Interviewer: How does the starting design, a 74-residue minibinder, sit on its target, the FeS cluster biogenesis domain-containing protein from Takahashivirus?

The target sequence is: MKTTITAEELVQAYKKTGIKPINKVYVNPVINCGCALSVLSINNSNGNLSLSKINAIRDTEELEKIFRDKIGLDPSYNIDAFMDGFDCIMSGKMDTKEWNEGYKCANIVKEEFSINDLSQGV

The starting binder is: MTEKERLELIGFIPENLGMIIDNIKLVAKNEGVDLTEANIEQAVDLVSEKLLKAGSRRLLIADVQEVVKEIKNQ

Predicted complex (target, then binder):
Amino acid sequence: MKTTITAEELVQAYKKTGIKPINKVYVNPVINCGCALSVLSINNSNGNLSLSKINAIRDTEELEKIFRDKIGLDPSYNIDAFMDGFDCIMSGKMDTKEWNEGYKCANIVKEEFSINDLSQGV
Amino acid sequence: MTEKERLELIGFIPENLGMIIDNIKLVAKNEGVDLTEANIEQAVDLVSEKLLKAGSRRLLIADVQEVVKEIKNQ
Repeated sequence: MKTTITAEELVQAYKKTGIKPINKVYVNPVINCGCALSVLSINNSNGNLSLSKINAIRDTEELEKIFRDKIGLDPSYNIDAFMDGFDCIMSGKMDTKEWNEGYKCANIVKEEFSINDLSQGV
Repeated sequence: MTEKERLELIGFIPENLGMIIDNIKLVAKNEGVDLTEANIEQAVDLVSEKLLKAGSRRLLIADVQEVVKEIKNQ
């Protein structure tokens, strides 16, 4: 099971799915955008998951379970810390490995796709 | 939810107000709904209420879609 999310695998997932990066939102099907965990999950779903299907799941606990299962994350992986890092939330989680992985992913995705403000999604 | 987590959630809304409004306008445009300044203010309040009830630190576009639909049906 995975204990690390790398920027390289995330960039590959965005390229392979054609989904555009966004943070502070799980998915935005209107503009074809998804957060890191959404796009990794879709990429691993063999066509069984989509932005619209994720958007229809209104329960954040259910979403995190789906993300963990589709990405293959170890039960000990702190998804909340990763997501805070990807959203660039400067919180008490900043000392965690997972927060720093999320933060690195956000910065590399911004550079790779020439995005000035990741929360804008375009 | 801890008190710290609640305070972080309450702070999310004013710090991200522009993004929330932009997504309200985006969804309204996509649905063919013309919003006045009063409707936008109403939509922000309704979306904020849904975020607080859900305890979510992330905008749920499904919530924005629901709010725009409610305004359309008024």

Designer: Every structure and outcome here is computed, and none is measured. The binder's first helix lies along a target loop running from Lys24 to Ile31, while its third helix meets target Asn55 and Arg58. The binder has its own Arg58, in the loop before that third helix, and this residue and binder Arg57 reach the target's acidic Asp87 and Asp84, respectively. Each step is compared with the parent, the best design so far.

Interviewer: What happens with valine in place of Leu59, in the binder's loop?

Designer: It ranks lower. Both residues touch target Val25 and share a backbone hydrogen bond with target Lys24, and binder Asp22 even gains a hydrogen bond to target Gln120. The contacts do not explain the drop.

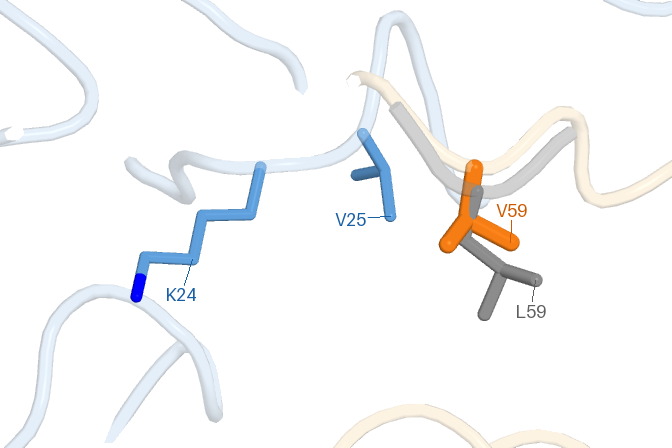
Valine (orange, new) replaces binder Leu59 (gray, old) beside target Lys24 and Val25 (blue). Dashes in these pictures mark polar contacts in a single prediction; the text follows the consensus of the predictions, so the two can differ.

Interviewer: What about histidine in place of Lys4 and phenylalanine in place of Val27, in the first helix, with glutamine in place of Ala62 in the third?

Designer: The combination underperforms in silico. Position 4 stays off the interface. Phe27 reaches target Val30, while binder Asn30 loses its contact there. Gln62 hydrogen-bonds to target Arg58 but lacks alanine's backbone hydrogen bond to target Asn55. The larger side chains may disturb the fit, though no single substitution can be blamed.

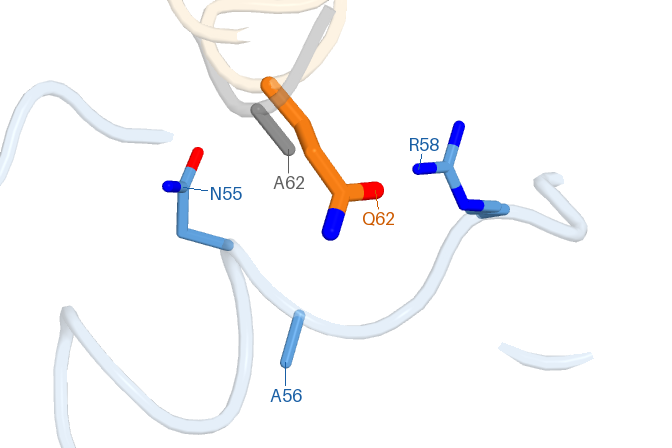
Glutamine replaces binder Ala62 near target Asn55, Ala56 and Arg58.

Interviewer: And glutamine in place of Leu26 in the first helix, with histidine in place of Asp63 and alanine in place of Glu66 in the third?

Designer: Together they are predicted to weaken binding. Both salt bridges to target Arg58 disappear. Gln26 keeps leucine's contact with target Val30 and hydrogen-bonds to Asn28, but lets go of Ile31, and the binder loop's backbone pairing shifts from target Lys24 to Tyr26. Losing the acidic pair is a plausible cause, though it is not isolated.

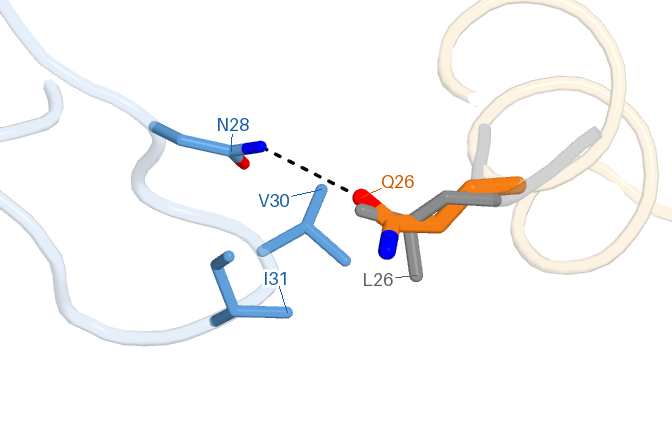
Glutamine replaces binder Leu26 beside target Asn28, Val30 and Ile31.

Interviewer: How does leucine in place of the binder's Arg58 fare?

Designer: It ranks lower than the parent. Leucine still rests against target Lys24, Tyr26 and Met83 and adds Val25, but cannot form arginine's salt bridge with Asp87. Extra nonpolar contact seems a poor exchange for that charge pair.

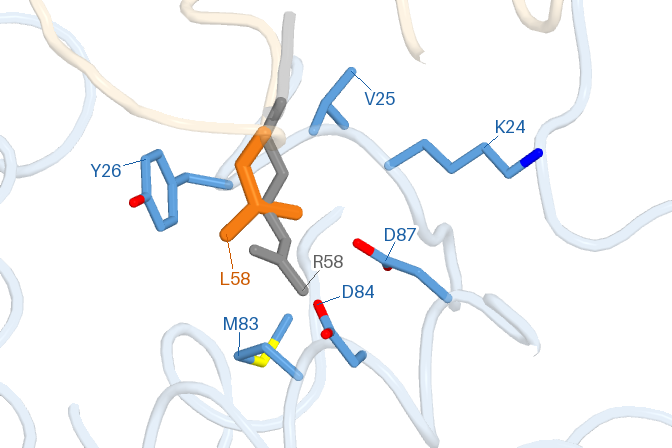
Leucine replaces binder Arg58 among target Lys24, Tyr26, Met83 and Asp87.

Interviewer: What does glutamate in place of Asn16 do in the first helix?

Designer: It is predicted to be tolerated, with no clear gain, and is not kept. The hydrogen bond to target Lys24 becomes a salt bridge. Binder Met19 gains contact with that lysine while binder Arg58 loses it, so the changes may offset one another.

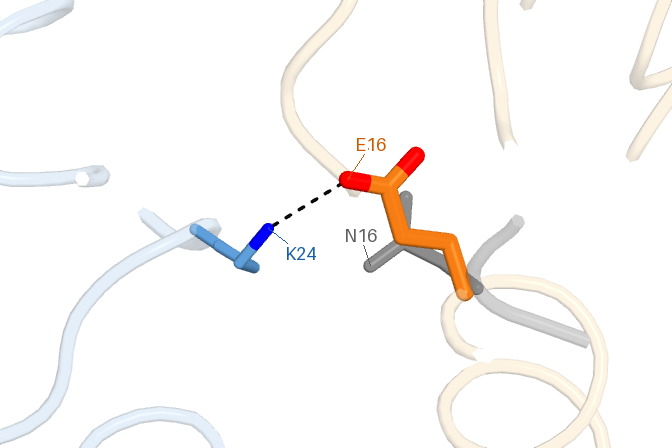
Glutamate replaces binder Asn16 next to target Lys24.

Interviewer: Back in the loop, what about tyrosine in place of binder Arg58?

Designer: This substitution is predicted to be damaging. The salt bridge to target Asp87 becomes a hydrogen bond, and contacts with target Tyr26 and Met83 vanish. In this parent, the ring apparently fails to settle where arginine lies.

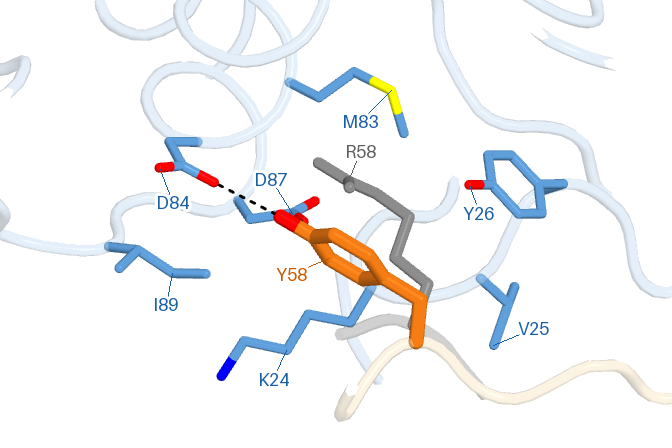
Tyrosine replaces binder Arg58 near target Lys24, Tyr26, Met83 and Asp87.

Interviewer: And lysine in place of Pro14, in the first helix?

Designer: It ranks higher and becomes the parent. Neither residue has a steady target contact, so the interface offers no explanation. Proline lacks the backbone amide hydrogen that helices use for hydrogen bonding, and replacing it may steady this helix.

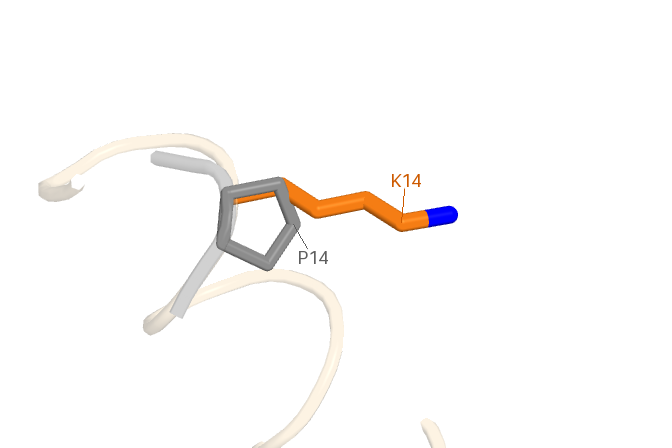
Lysine replaces binder Pro14, with no target residue close enough to draw.

Interviewer: With Lys14 aboard, what comes of asparagine in place of Leu59?

Designer: It outperforms the parent in silico and is carried forward. Leucine's contacts with target Lys24 and Val25 give way to contact with Tyr26 and a hydrogen bond to the backbone of target Arg58. Binder Ser56 gains a hydrogen bond to target Thr60, and binder Arg57 a salt bridge to target Asp87, although the third helix loses some packing. A polar amide seems to let the loop seat differently.

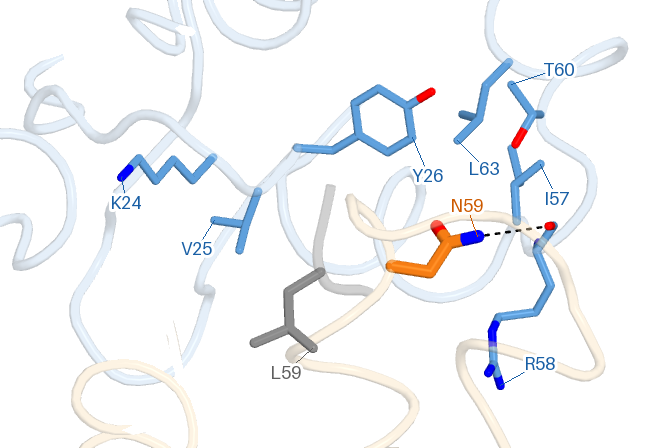
Asparagine replaces binder Leu59 among target Lys24, Val25, Tyr26 and Arg58.

Interviewer: What about histidine in place of Asn30, in the first helix?

Designer: The design ranks about level, so the parent stays. Either side chain leans against target Val30, and the ring finds no new partner.

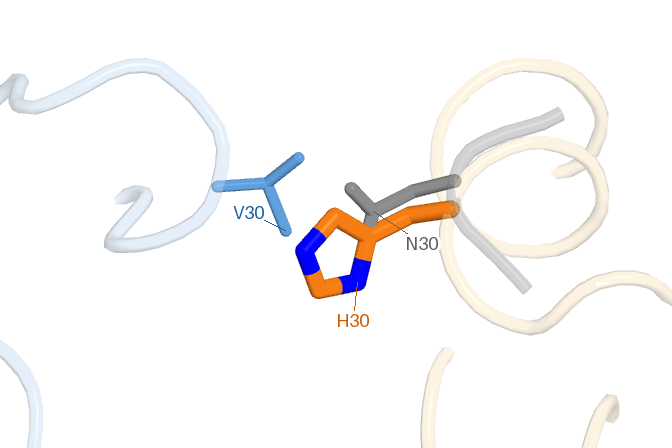
Histidine replaces binder Asn30 beside target Val30.

Interviewer: And valine in place of Ile61, in the third helix?

Designer: It is predicted to be tolerated but is not adopted. Valine preserves the contact with target Asn28, suggesting that isoleucine's extra carbon contributes little.

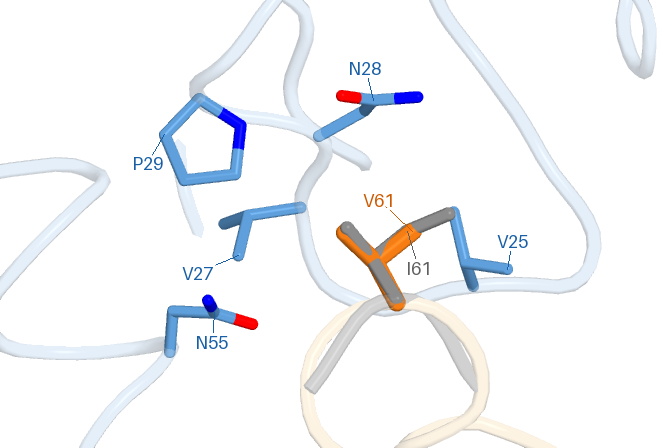
Valine replaces binder Ile61 near target Val27, Asn28 and Pro29.

Interviewer: How does aspartate in place of binder Asn30 compare?

Designer: Predicted binding is essentially unchanged, and asparagine stays. Aspartate touches target Val30 as asparagine and histidine do, so this contact appears fairly indifferent to the polar group supplying it.

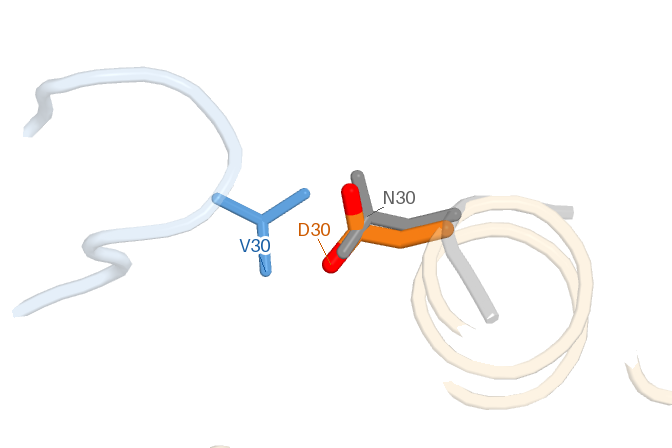
Aspartate replaces binder Asn30 beside target Val30.

Interviewer: What about lysine in place of Glu49, in the second helix?

Designer: It ranks alongside the parent and is not retained. Neither residue steadily touches the target, which probably explains why reversing the charge matters so little.

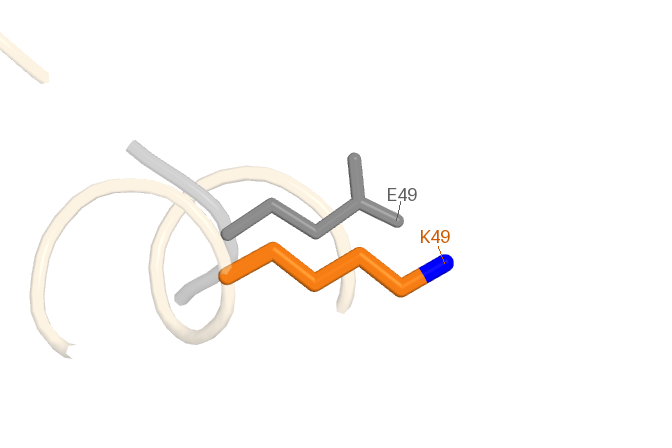
Lysine replaces binder Glu49, with no target residue near enough to show.

Interviewer: What follows from methionine in place of Arg57, in the binder's loop?

Designer: It is predicted to strengthen binding and gives a new parent. Arginine forms salt bridges with target Asp84 and Asp87 and touches Ile89, whereas methionine only grazes target Lys24 and Val25. The hydrogen bonds from binder Ser56 and Asn59 go too, so the contacts do not account for the gain. One possibility is that the binder's neighbouring arginines compete for the same acidic patch.

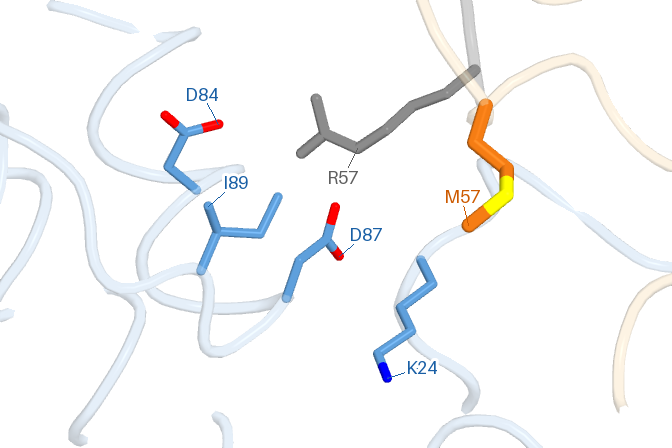
Methionine replaces binder Arg57 near target Lys24, Asp84, Asp87 and Ile89.

Interviewer: And tryptophan in place of Gln65, in the third helix?

Designer: That step underperforms in silico. Glutamine's hydrogen bond to target Asn55 is traded for contact with target Pro29 and Val30. The polar link may be worth more than the added nonpolar surface, or the ring may be too bulky.

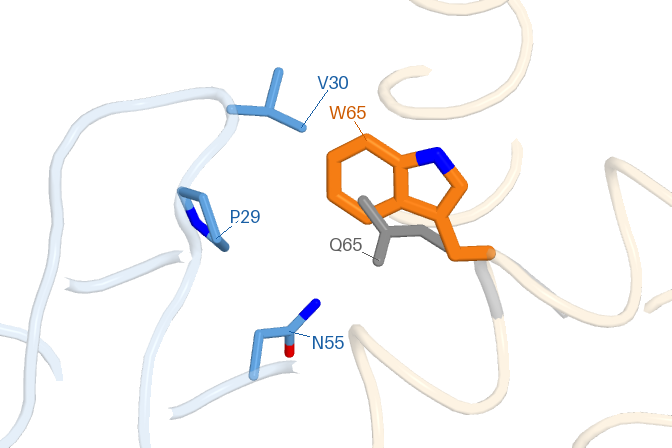
Tryptophan replaces binder Gln65 near target Pro29, Val30 and Asn55.

Interviewer: What about arginine in place of Phe12 in the first helix, alanine in place of Leu51 in the second, and glutamine in place of Asn59 in the loop?

Designer: The set is predicted to be advantageous, and all three carry forward. Arg12 keeps phenylalanine's contact with target Ile89 but not Lys24, which also loses its hydrogen bond from binder Asn16. Position 51 remains off the interface. Where Asn59 only touches target Tyr26, Gln59 also hydrogen-bonds to the backbone of target Ile57 and Arg58 and to that arginine's side chain. Its longer reach may help, but the credit belongs to the set.

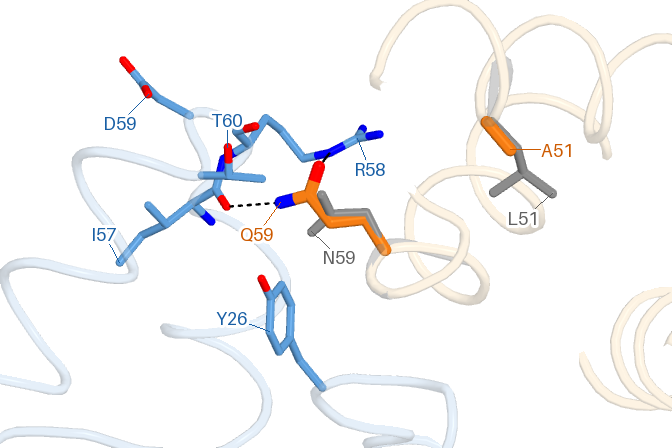
Glutamine replaces binder Asn59 and alanine replaces Leu51, shown with target Tyr26, Ile57 and Arg58.

Interviewer: On this parent, what does tyrosine in place of binder Arg58 do?

Designer: It ranks about the same, so arginine stays. Tyrosine gives up salt bridges to target Asp84 and Asp87, but hydrogen-bonds to Asp87, keeps the backbone pairing with Tyr26 and adds contact with Lys24 and Val25. Nearby, binder Gln59 trades the side chain of target Arg58 for Ile54 and Asn55. Unlike in the earlier step, tyrosine holds on to target Tyr26 and Met83, which may be why it is now tolerated.

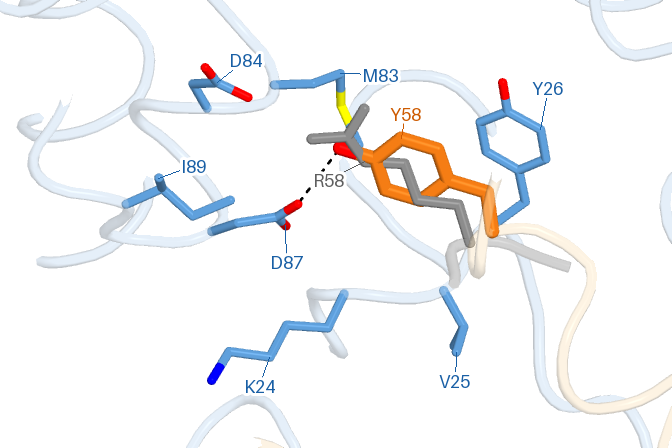
Tyrosine replaces binder Arg58 among target Tyr26, Met83, Asp84 and Asp87.

Interviewer: Which design comes out best overall?

Designer: The one carrying Arg12, Lys14, Ala51, Met57 and Gln59. It ranks far higher than the start, and its interface is predicted with confidence.

Its sequence is: MTEKERLELIGRIKENLGMIIDNIKLVAKNEGVDLTEANIEQAVDLVSEKALKAGSMRQLIADVQEVVKEIKNQ

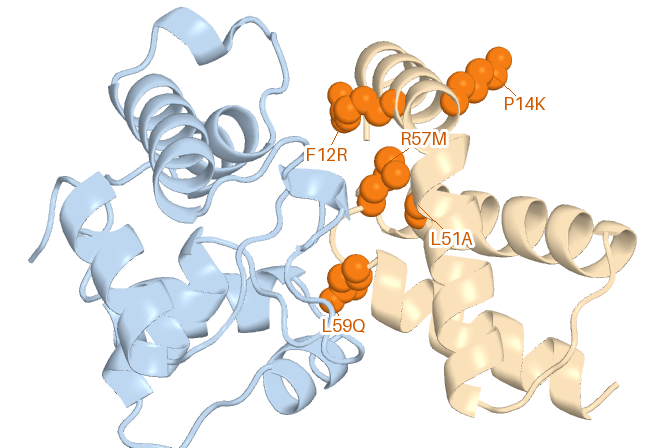
The final complex shows the target in pale blue and the binder in pale orange, with side chains that differ from the start as orange spheres.

Interviewer: So what does this target want from a binder?

Designer: The predictions favor a binder loop that combines packing with polar bonds. At position 58, arginine lies against target Tyr26 and Met83 while pairing with Asp84 and Asp87. At position 59, an amide that can reach the backbone around target Arg58 does better than leucine or valine. At position 57, methionine is preferred to a second arginine.

In the third helix, the favored design keeps acidic Asp63 and Glu66 facing target Arg58, with small Ala62 and polar Gln65 at target Asn55. In the first, Asn23 hydrogen-bonds to target Asn28, Met19 touches target Lys24, and nonpolar Leu26 covers target Val30 and Ile31. Binder positions 19 and 23 are never varied, and 26, 62, 63 and 66 change only in groups, so their individual needs are less certain. Positions 16, 30, 49 and 61 accept the substitutions tried.

The predictions argue against proline at binder position 14, tryptophan at 65, leucine at 58, and probably removal of the acidic pair. Tyrosine at 58 is damaging in one parent and tolerated in another, so each substitution needs judging in the design that carries it.